# Antibody mutations against a bacterial YlxR family protein

This site on a bacterial YlxR family protein posed a mixed chemical problem. Aspartates lay near arginines, beside a largely nonpolar helix surface and exposed loop backbone. An antibody Fv had to accommodate both charges while fitting closely against small side chains.

Target sequence: MPTRTCVGCRRARPAGELVRLAASGGVLAVDRHGRLGGRGVYLCPDPSCVRAALRRRGLFSAALRRRVAVPDADTLVAAVVGGAEAAPRETTMPCGRAAGEK

Starting Fv: VH: QVQLQQPGAELVRPGASVKLSCKASGYTSTYNLSNWFKQRPDQGLEWIGRIYVNSSYVHYNQKFKDKAILTVDRSSSTAYMQLSSLTSEDSAVYYCTRRDLSFGPSSYTEYWGQGTSVTVSS VL: DVVMTQTPLSLPVSLGDQASISCRSSQTLLSSNGNTYLHWYLQKPGQSPKLLIYKVSNRASGVPDRFSGSGSGTDFTLKISRVEAEDLGVYFCSQSSFEPRTFGGGTKLEIK

Structure prediction before any mutation:
Amino acid sequence: MPTRTCVGCRRARPAGELVRLAASGGVLAVDRHGRLGGRGVYLCPDPSCVRAALRRRGLFSAALRRRVAVPDADTLVAAVVGGAEAAPRETTMPCGRAAGEK
Amino acid sequence: QVQLQQPGAELVRPGASVKLSCKASGYTSTYNLSNWFKQRPDQGLEWIGRIYVNSSYVHYNQKFKDKAILTVDRSSSTAYMQLSSLTSEDSAVYYCTRRDLSFGPSSYTEYWGQGTSVTVSS
Amino acid sequence: DVVMTQTPLSLPVSLGDQASISCRSSQTLLSSNGNTYLHWYLQKPGQSPKLLIYKVSNRASGVPDRFSGSGSGTDFTLKISRVEAEDLGVYFCSQSSFEPRTFGGGTKLEIK
């Protein structure tokens, strides 16, 4: 039951109340099961926290100590608030990785 | 192919409410959102708000927060916008959209309904 | 709100001409993730708007390569290399970098 700080609102909360994000294949991904290795960054499942974090240039790459592609606000809000896996393991490319992408 | 169906027209009286529908068919994306826009003659487009279909979370343009209520019925793939306390300023064409969401650098897919013309007349 | 200013308001051209439409934002549209969320739409007479170009320069599916977008920061341009009759309509730029999303006032492309 560790506490973590939401990078959006900067408040400490139990880690179970936050959504963990980590790097996966150079892309920022939601890690609901703690299966992505390396550093994590945490957000409240709250659209305002997501948008606050996105306004801070380079926040995610700095916190993860890895360069990651950061999606647009709508995509990240949908993943963080909607409770879904945003980027699965590399063998299952991000769901709906736009119809027909190769 | 995704198609969005909106009623063509609604005639309403001042002070009333109207609930506009936007039914999506052919949709297969796990995650999407619906935006709503207002267009009056000789005026540009105004963004009203969006609803994230998966979570039902709604984000409004502050200008419309007391005018519009966005909802979604996932079982019928239909998004709704209710407009309340109608005045002549609310007479416009209202568009709904659906945007597929994906992680990664490449895709931005957006579908538009044909619009509903709302006329508020006494 | 971010103000989007389009010029010209009306653009009469002959078929086959190049057309150029300018869009200027009241602040930079470069987001902290390195993307610029500036989009172009075409609204043909009697139709809904259709996405033409997204994120400055990416053509939406089915958009002919005679359409191109460019720009950065606050200044953006849509070009049509050879105008065809089906290109008639009103062109809007739009930004989604900042809330609320906002649109330019439109540019009417007219065939002489």
């Amino acid at each position: 039951m560790p506490t973590r700080t939401c990078v959006g609102c900067r408040r400490a909360r139990p880690a179970g109340e936050l959504v963990r994000l980590a790097a996966s294949g150079g892309v920022l991904a939601v890690d609901r099961h703690g299966r992505l290795g390396g550093r994590g960054v945490y957000l409240c499942p709250d659209p305002s926290c997501v948008r606050a974090a996105l306004r801070r240039r380079g926040l995610f790459s700095a916190a993860l100590r890895r360069r990651v592609a950061v999606p647009d606000a709508d995509t990240l809000v949908a993943a963080v608030v909607g409770g879904a896996e945003a980027a699965p393991r590399e063998t299952t490319m991000p769901c709906g990785r736009a119809a027909g992408e190769k | 192919q995704v198609q969005l169906q909106q009623p063509g027209a609604e005639l309403v009286r001042p002070g009333a409410s109207v609930k506009l529908s936007c039914k999506a068919s052919g949709y297969t994306s796990t995650y999407n959102l619906s935006n709503w826009f207002k267009q009056r003659p000789d005026q540009g487009l105004e963004w009203i708000g969006r609803i994230y279909v998966n979570s039902s979370y709604v984000h409004y343009n502050q200008k419309f927060k007391d005018k519009a209520i966005l909802t979604v019925d996932r079982s019928s793939s239909t998004a709704y916008m209710q407009l309340s306390s109608l005045t002549s300023e609310d007479s416009a064409v209202y568009y709904c959209t659906r945007r597929d969401l994906s992680f990664g650098p490449s895709s931005y897919t957006e579908y538009w309904g044909q619009g509903t013309s709302v006329t508020v007349s006494s | 709100d971010v103000v989007m200013t389009q010029t010209p308001l009306s653009l009469p051209v002959s078929l086959g001409d190049q057309a150029s439409i300018s869009c200027r934002s009241s602040q930079t549209l470069l987001s902290s993730n390195g993307n610029t969320y500036l989009h172009w739409y075409l609204q043909k007479p009697g139709q809904s708007p259709k996405l033409l170009i997204y994120k400055v320069s990416n053509r939406a599916s089915g958009v002919p390569d005679r359409f191109s977008g460019s720009g950065s920061g606050t200044d953006f341009t849509l070009k049509i290399s050879r105008v065809e009759a089906e290109d008639l309509g009103v062109y809007f730029c739009s930004q989604s970098s900042f809330e609320p999303r906002t649109f330019g006032g439109g540019t009417k492309l007219e065939i002489k």

Numbering runs sequentially along each chain and follows no antibody scheme. All structures and outcomes came from computation, not from experiment.

In the starting design, the first template, heavy-chain Arg50 formed a salt bridge with target Asp74, and heavy-chain Arg99 with Asp72 and Asp74. Heavy-chain aromatic residues and leucines covered the neighboring surface, while light-chain CDR-L1 met the target's loops.

## Heavy-chain Y52L + L101N + F103L

This mutant ranked lower than the template. Heavy-chain Tyr52 in CDR-H2 had hydrogen-bonded to target Arg51 and Asp74 and lain against Asp74, Val77 and Ala78. Leucine, lacking a hydroxyl, kept only nonpolar contact, with Ala78 and Val81. In CDR-H3, Asn101 traded leucine's packing against target Asp74 and Thr75 for contact with Ala78, including a backbone hydrogen bond, while Leu103 lost Pro71 and gained Leu76. The pose shifted, and the new contacts apparently did not compensate.

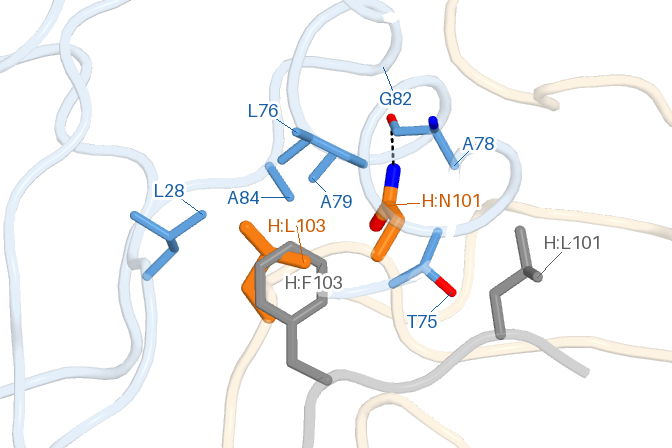
Heavy-chain F103L and L101N near target Leu28, Thr75, Leu76, Ala78 and Ala79, with old side chains gray, new ones orange and target residues blue. In every panel, a dashed line is a polar contact in that particular model; the description keeps to bonds found in a majority of the models.

## Heavy-chain Y52R + L101Y + S107G

The combination ranked far lower, and no reliable pose emerged. Arginine at heavy-chain 52 may have been repelled by target Arg51, and Tyr101 may have crowded the space leucine filled against Asp74 and Thr75. Heavy-chain Ser107 had made no stable target contact.

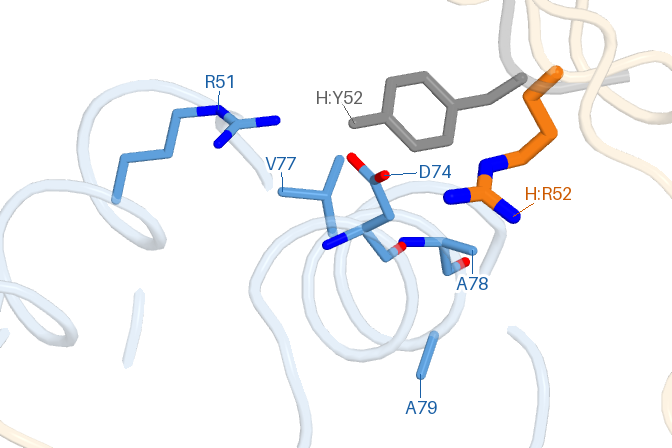
Heavy-chain Y52R laid onto the template's pose, near target Arg51, Asp74, Val77 and Ala78.

## Heavy-chain S29Y

The ranking was essentially unchanged, so the template stayed. Neither serine nor tyrosine at this CDR-H1 position engaged the target steadily, although the pose shifted.

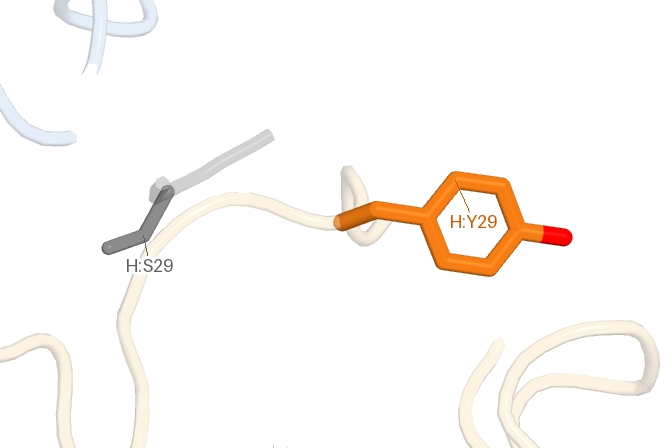
Heavy-chain S29Y, with the template laid onto the new pose and no target residue close enough to draw.

## Heavy-chain Y31M + Y52H + Y57W

These mutations put the design far below the template, without a dependable pose. Histidine at heavy-chain 52 was perhaps too short to reproduce tyrosine's bonds to target Arg51 and Asp74. Tryptophan added bulk where heavy-chain Tyr57 had rested on target Pro47, whereas Tyr31 had held no steady contact. Their separate effects were unknown.

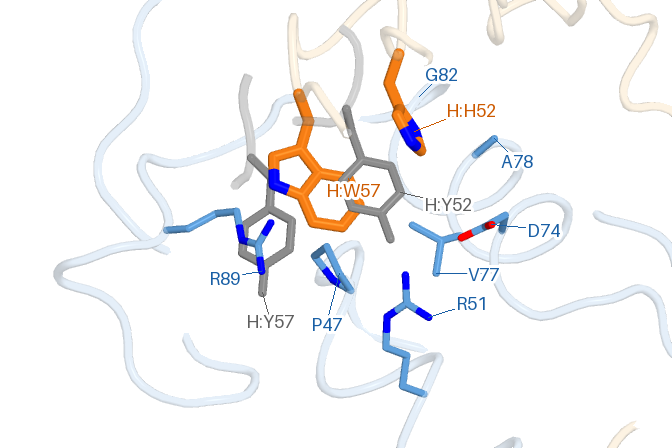
Heavy-chain Y57W and Y52H near target Pro47, Arg51, Asp74, Val77 and Ala78.

## Light-chain S32G

This mutant ranked higher and became the template. Light-chain Ser32 in CDR-L1 had hydrogen-bonded to the backbone of target Leu54 and leaned on Arg57. Glycine bonded through its own backbone to those of Leu54 and Gly58, so removing the side chain probably let the main chains approach more closely. As the pose shifted, heavy-chain Tyr31 also gained a hydrogen bond to the target Thr75 backbone.

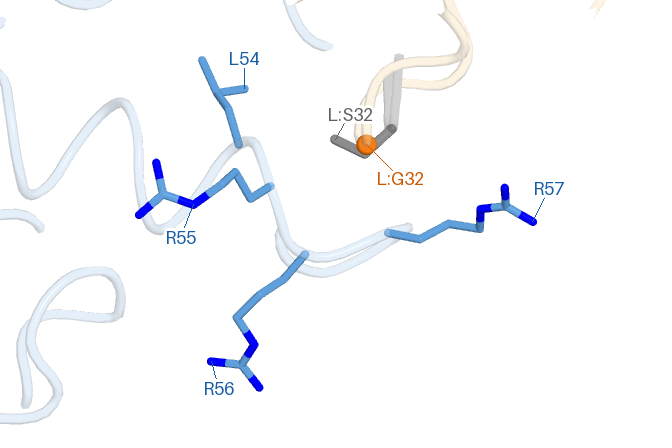
Light-chain S32G beside target Leu54, Arg55, Arg56 and Arg57.

## Heavy-chain S29Y on the S32G template

Here the mutation ranked lower. Tyr29 still made no steady contact, but the pose moved and nearby heavy-chain Tyr31 lost its bond to target Thr75 and its packing against Ala78. Heavy-chain Asn54 also lost a bond to the Ala78 backbone, suggesting an indirect cost.

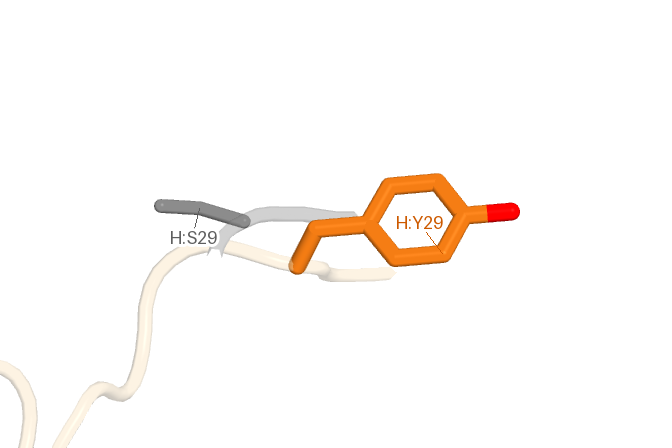
Heavy-chain S29Y, with the S32G template laid onto the new pose and no target residue within drawing range.

## Light-chain R101Y

The mutant ranked about level with the template and was not kept. In CDR-L3, tyrosine hydrogen-bonded to target Asp74, where arginine had made no stable contact. Heavy-chain Tyr57 meanwhile lost contact with target Val77. Another partner for an already well-paired aspartate may have added little.

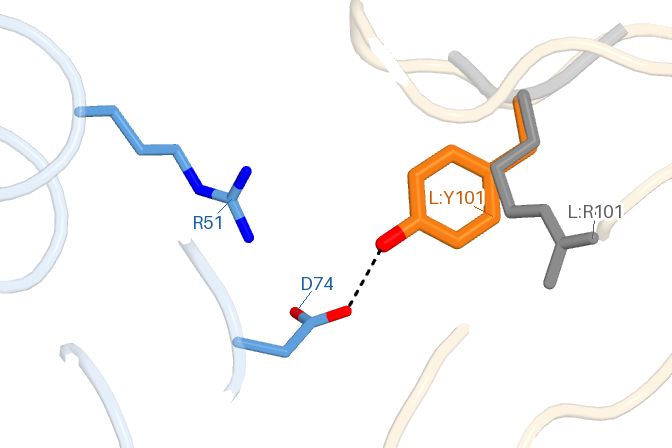
Light-chain R101Y near target Arg51 and Asp74.

## Heavy-chain S29Y + Y31L + light-chain N35F

Together these ranked far lower. Heavy-chain Tyr31 had bonded to the target Thr75 backbone and covered Ala78 and Ala79, but Leu31 held no steady contact, nor did Tyr29. Light-chain Phe35 only grazed target Val70, as asparagine had. In the shifted pose, heavy-chain Asn54 lost its bond to target Ala78 and Tyr57 left Val77, so the added rings seemingly offered nothing to offset the losses.

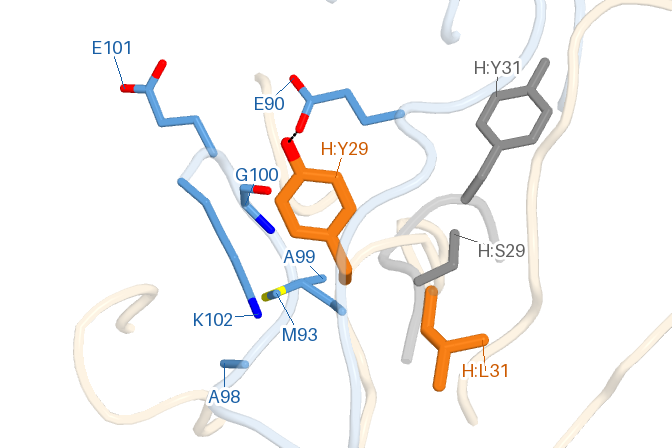
Heavy-chain Y31L and S29Y, with target Glu90, Met93 and the stretch from Ala98 to Lys102.

## Heavy-chain Y31L

Alone, this mutation left the ranking much the same and was not carried forward. Leucine kept contact with target Ala78 but gave up Ala79 and the Thr75 hydrogen bond, and heavy-chain Asn54 again lost its bond. Those interactions appeared dispensable, and Y31L by itself did not explain the preceding drop.

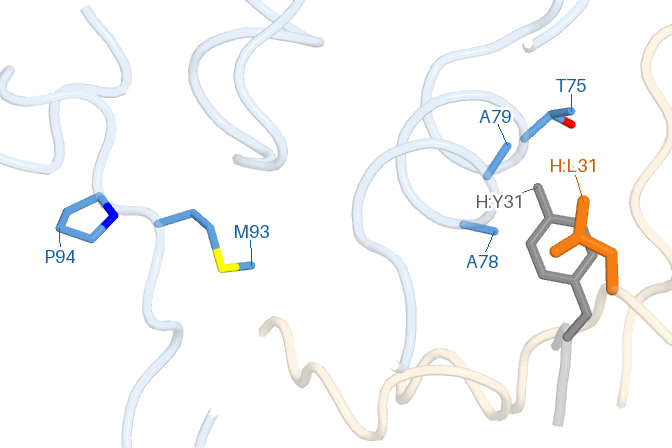
Heavy-chain Y31L near target Thr75, Ala78, Ala79, Met93 and Pro94.

## Heavy-chain Y31L + L33V + G104N

The triple mutant ranked higher and became the template. Heavy-chain Leu31 now covered both target Ala78 and Ala79. The shorter Val33 largely withdrew from target Asp74, against which leucine had packed. In CDR-H3, Gly104 had brushed target Pro94, and Asn104 made no steady contact.

The gains lay elsewhere in the shifted pose. Heavy-chain Ser55 met target Val81, Pro105 met Ala69, and the Ser102 backbone bonded to Thr75. Light-chain Gly32 lost its backbone bonds, and Asn33 its bond to target Val70. The heavy-chain loops may have settled into a better fit, but no single mutation could be credited.

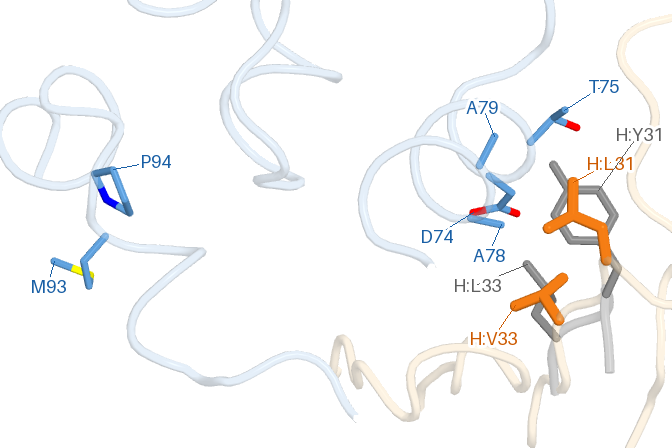
Heavy-chain Y31L and L33V near target Asp74, Thr75, Ala78 and Ala79.

## Heavy-chain N54L + L101H + light-chain N33F

This set ranked far lower and adopted a different pose. Heavy-chain residue 54 went from skimming target Gly82 to lying against Arg13 and Cys44, and residue 101 moved from Asp74 and Thr75 to Val19 and Pro45. Light-chain Asn33 had touched target Val70 and bonded to the Pro71 backbone, whereas phenylalanine sat against Thr75 and Pro88. Losing that amide and the nonpolar heavy-chain Leu101 may have destabilized the earlier arrangement.

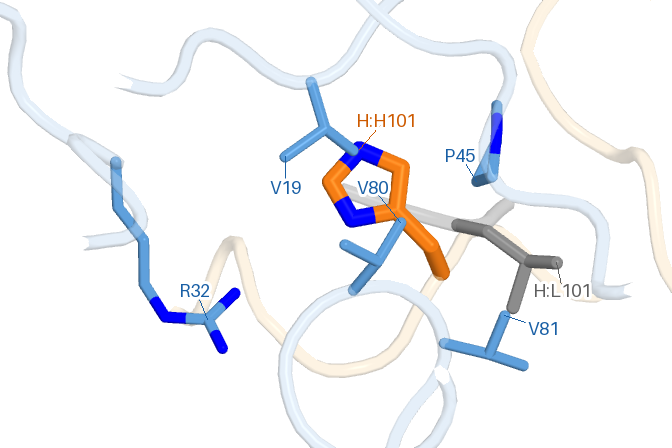
Heavy-chain L101H, with the template laid onto the new pose, near target Val19, Arg32, Pro45, Val80 and Val81.

## Heavy-chain S29Y on the Y31L + L33V + G104N template

No clear change in rank followed, and the template stood. Tyr29 again found no steady partner. Heavy-chain Ser55 lost target Val81 and Ser102 lost its Thr75 bond, so these contacts alone probably did not explain the template's advantage.

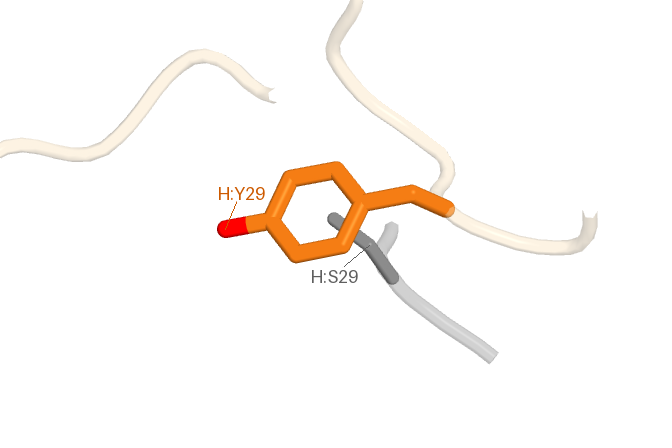
Heavy-chain S29Y, with no target residue near enough to show.

## Heavy-chain L31Q + Y52K + S55Q

The mutant fell far down the ranking and gave no trustworthy pose. Glutamines replaced heavy-chain Leu31 and Ser55, which had faced nonpolar target Ala78, Ala79 and Val81. Lysine removed the ring and hydroxyl of heavy-chain Tyr52 and would have brought positive charge near target Arg51. Either mismatch could have contributed.

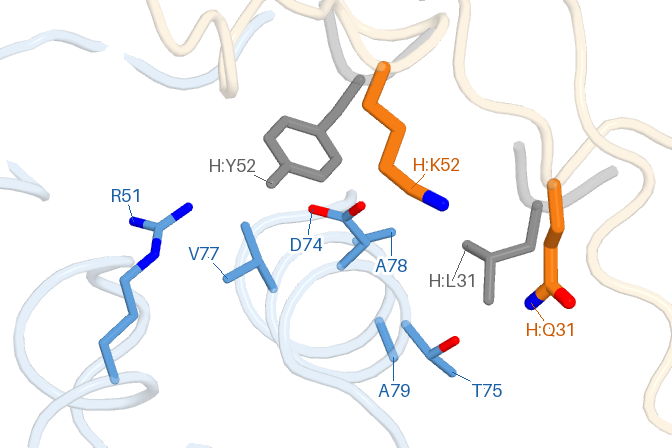
Heavy-chain Y52K and L31Q laid onto the template's pose, near target Arg51, Asp74, Val77, Ala78 and Ala79.

## Heavy-chain S106N

This mutation ranked on a par with the template and was not retained. Neither small polar residue at this CDR-H3 position contacted the target steadily. Heavy-chain Ser55 lost target Val81 at no evident cost.

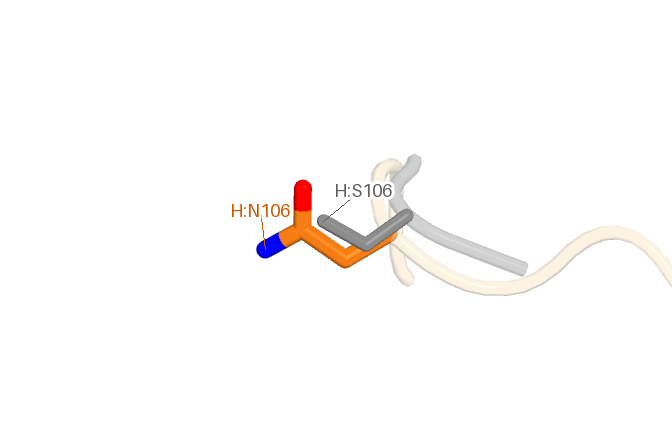
Heavy-chain S106N, with no target residue close enough to appear.

## Heavy-chain R99N + F103W + light-chain N35A

The design ranked far lower, and its pose could not be established. Neutral asparagine could not replace the salt bridges from heavy-chain Arg99 to target Asp72 and Asp74. Tryptophan may have been too large for the place heavy-chain Phe103 occupied among target Leu28, Ala29, Pro71, Thr75, Leu76 and Ala79. Light-chain Asn35 had only brushed target Val70, making the heavy-chain mutations the likelier causes.

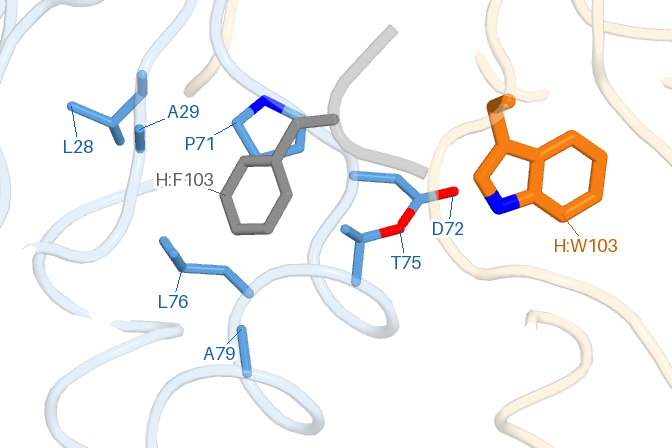
Heavy-chain F103W laid onto the template's pose, near target Leu28, Ala29, Pro71, Thr75, Leu76 and Ala79.

## The resulting design

The best design carried light-chain S32G and heavy-chain Y31L + L33V + G104N. It ranked far higher than the start, with a confidently predicted interface.

Final Fv: VH: QVQLQQPGAELVRPGASVKLSCKASGYTSTLNVSNWFKQRPDQGLEWIGRIYVNSSYVHYNQKFKDKAILTVDRSSSTAYMQLSSLTSEDSAVYYCTRRDLSFNPSSYTEYWGQGTSVTVSS VL: DVVMTQTPLSLPVSLGDQASISCRSSQTLLSGNGNTYLHWYLQKPGQSPKLLIYKVSNRASGVPDRFSGSGSGTDFTLKISRVEAEDLGVYFCSQSSFEPRTFGGGTKLEIK

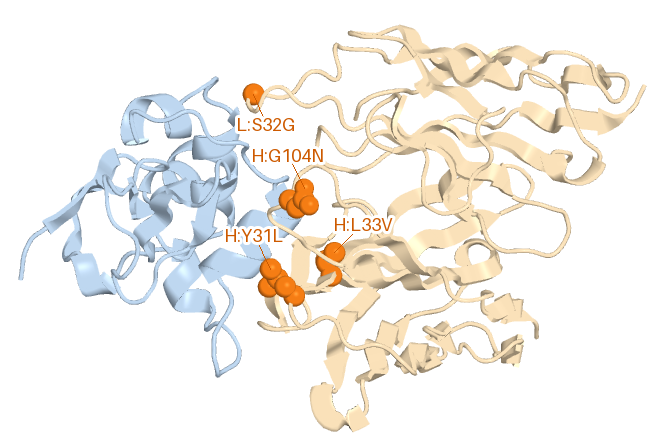
The whole final complex, with the target pale blue, the binder pale orange and side chains that differ from the start as orange spheres.

## What the target wants from a binder

The predictions favored positive charge at heavy-chain 50 and 99 against target Asp74 and Asp72, and tyrosine at heavy-chain 52 to link Arg51 and Asp74 while covering Val77 and Ala78. They favored nonpolar packing from heavy-chain Leu101 against target Thr75, Phe103 in the patch around Leu28 and Leu76, and Tyr57 against Pro47. Heavy-chain 31 accepted leucine or tyrosine over target Ala78 and Ala79.

On the light chain, the preferred design kept the Asn33 amide beside the target Pro71 backbone and Tyr37 against Asp72. Glycine at light-chain 32 was the only mutation to help alone, although its backbone bonds did not persist.

Every mutant replacing heavy-chain Tyr52, Arg99, Leu101 or Phe103 ranked lower, though always with other mutations present. The predictions therefore argued against disturbing that core, particularly with positive charge at 52 or larger rings at 101 and 103. Enlarging heavy-chain 29 or 106, which lacked steady target contact, brought no predicted benefit.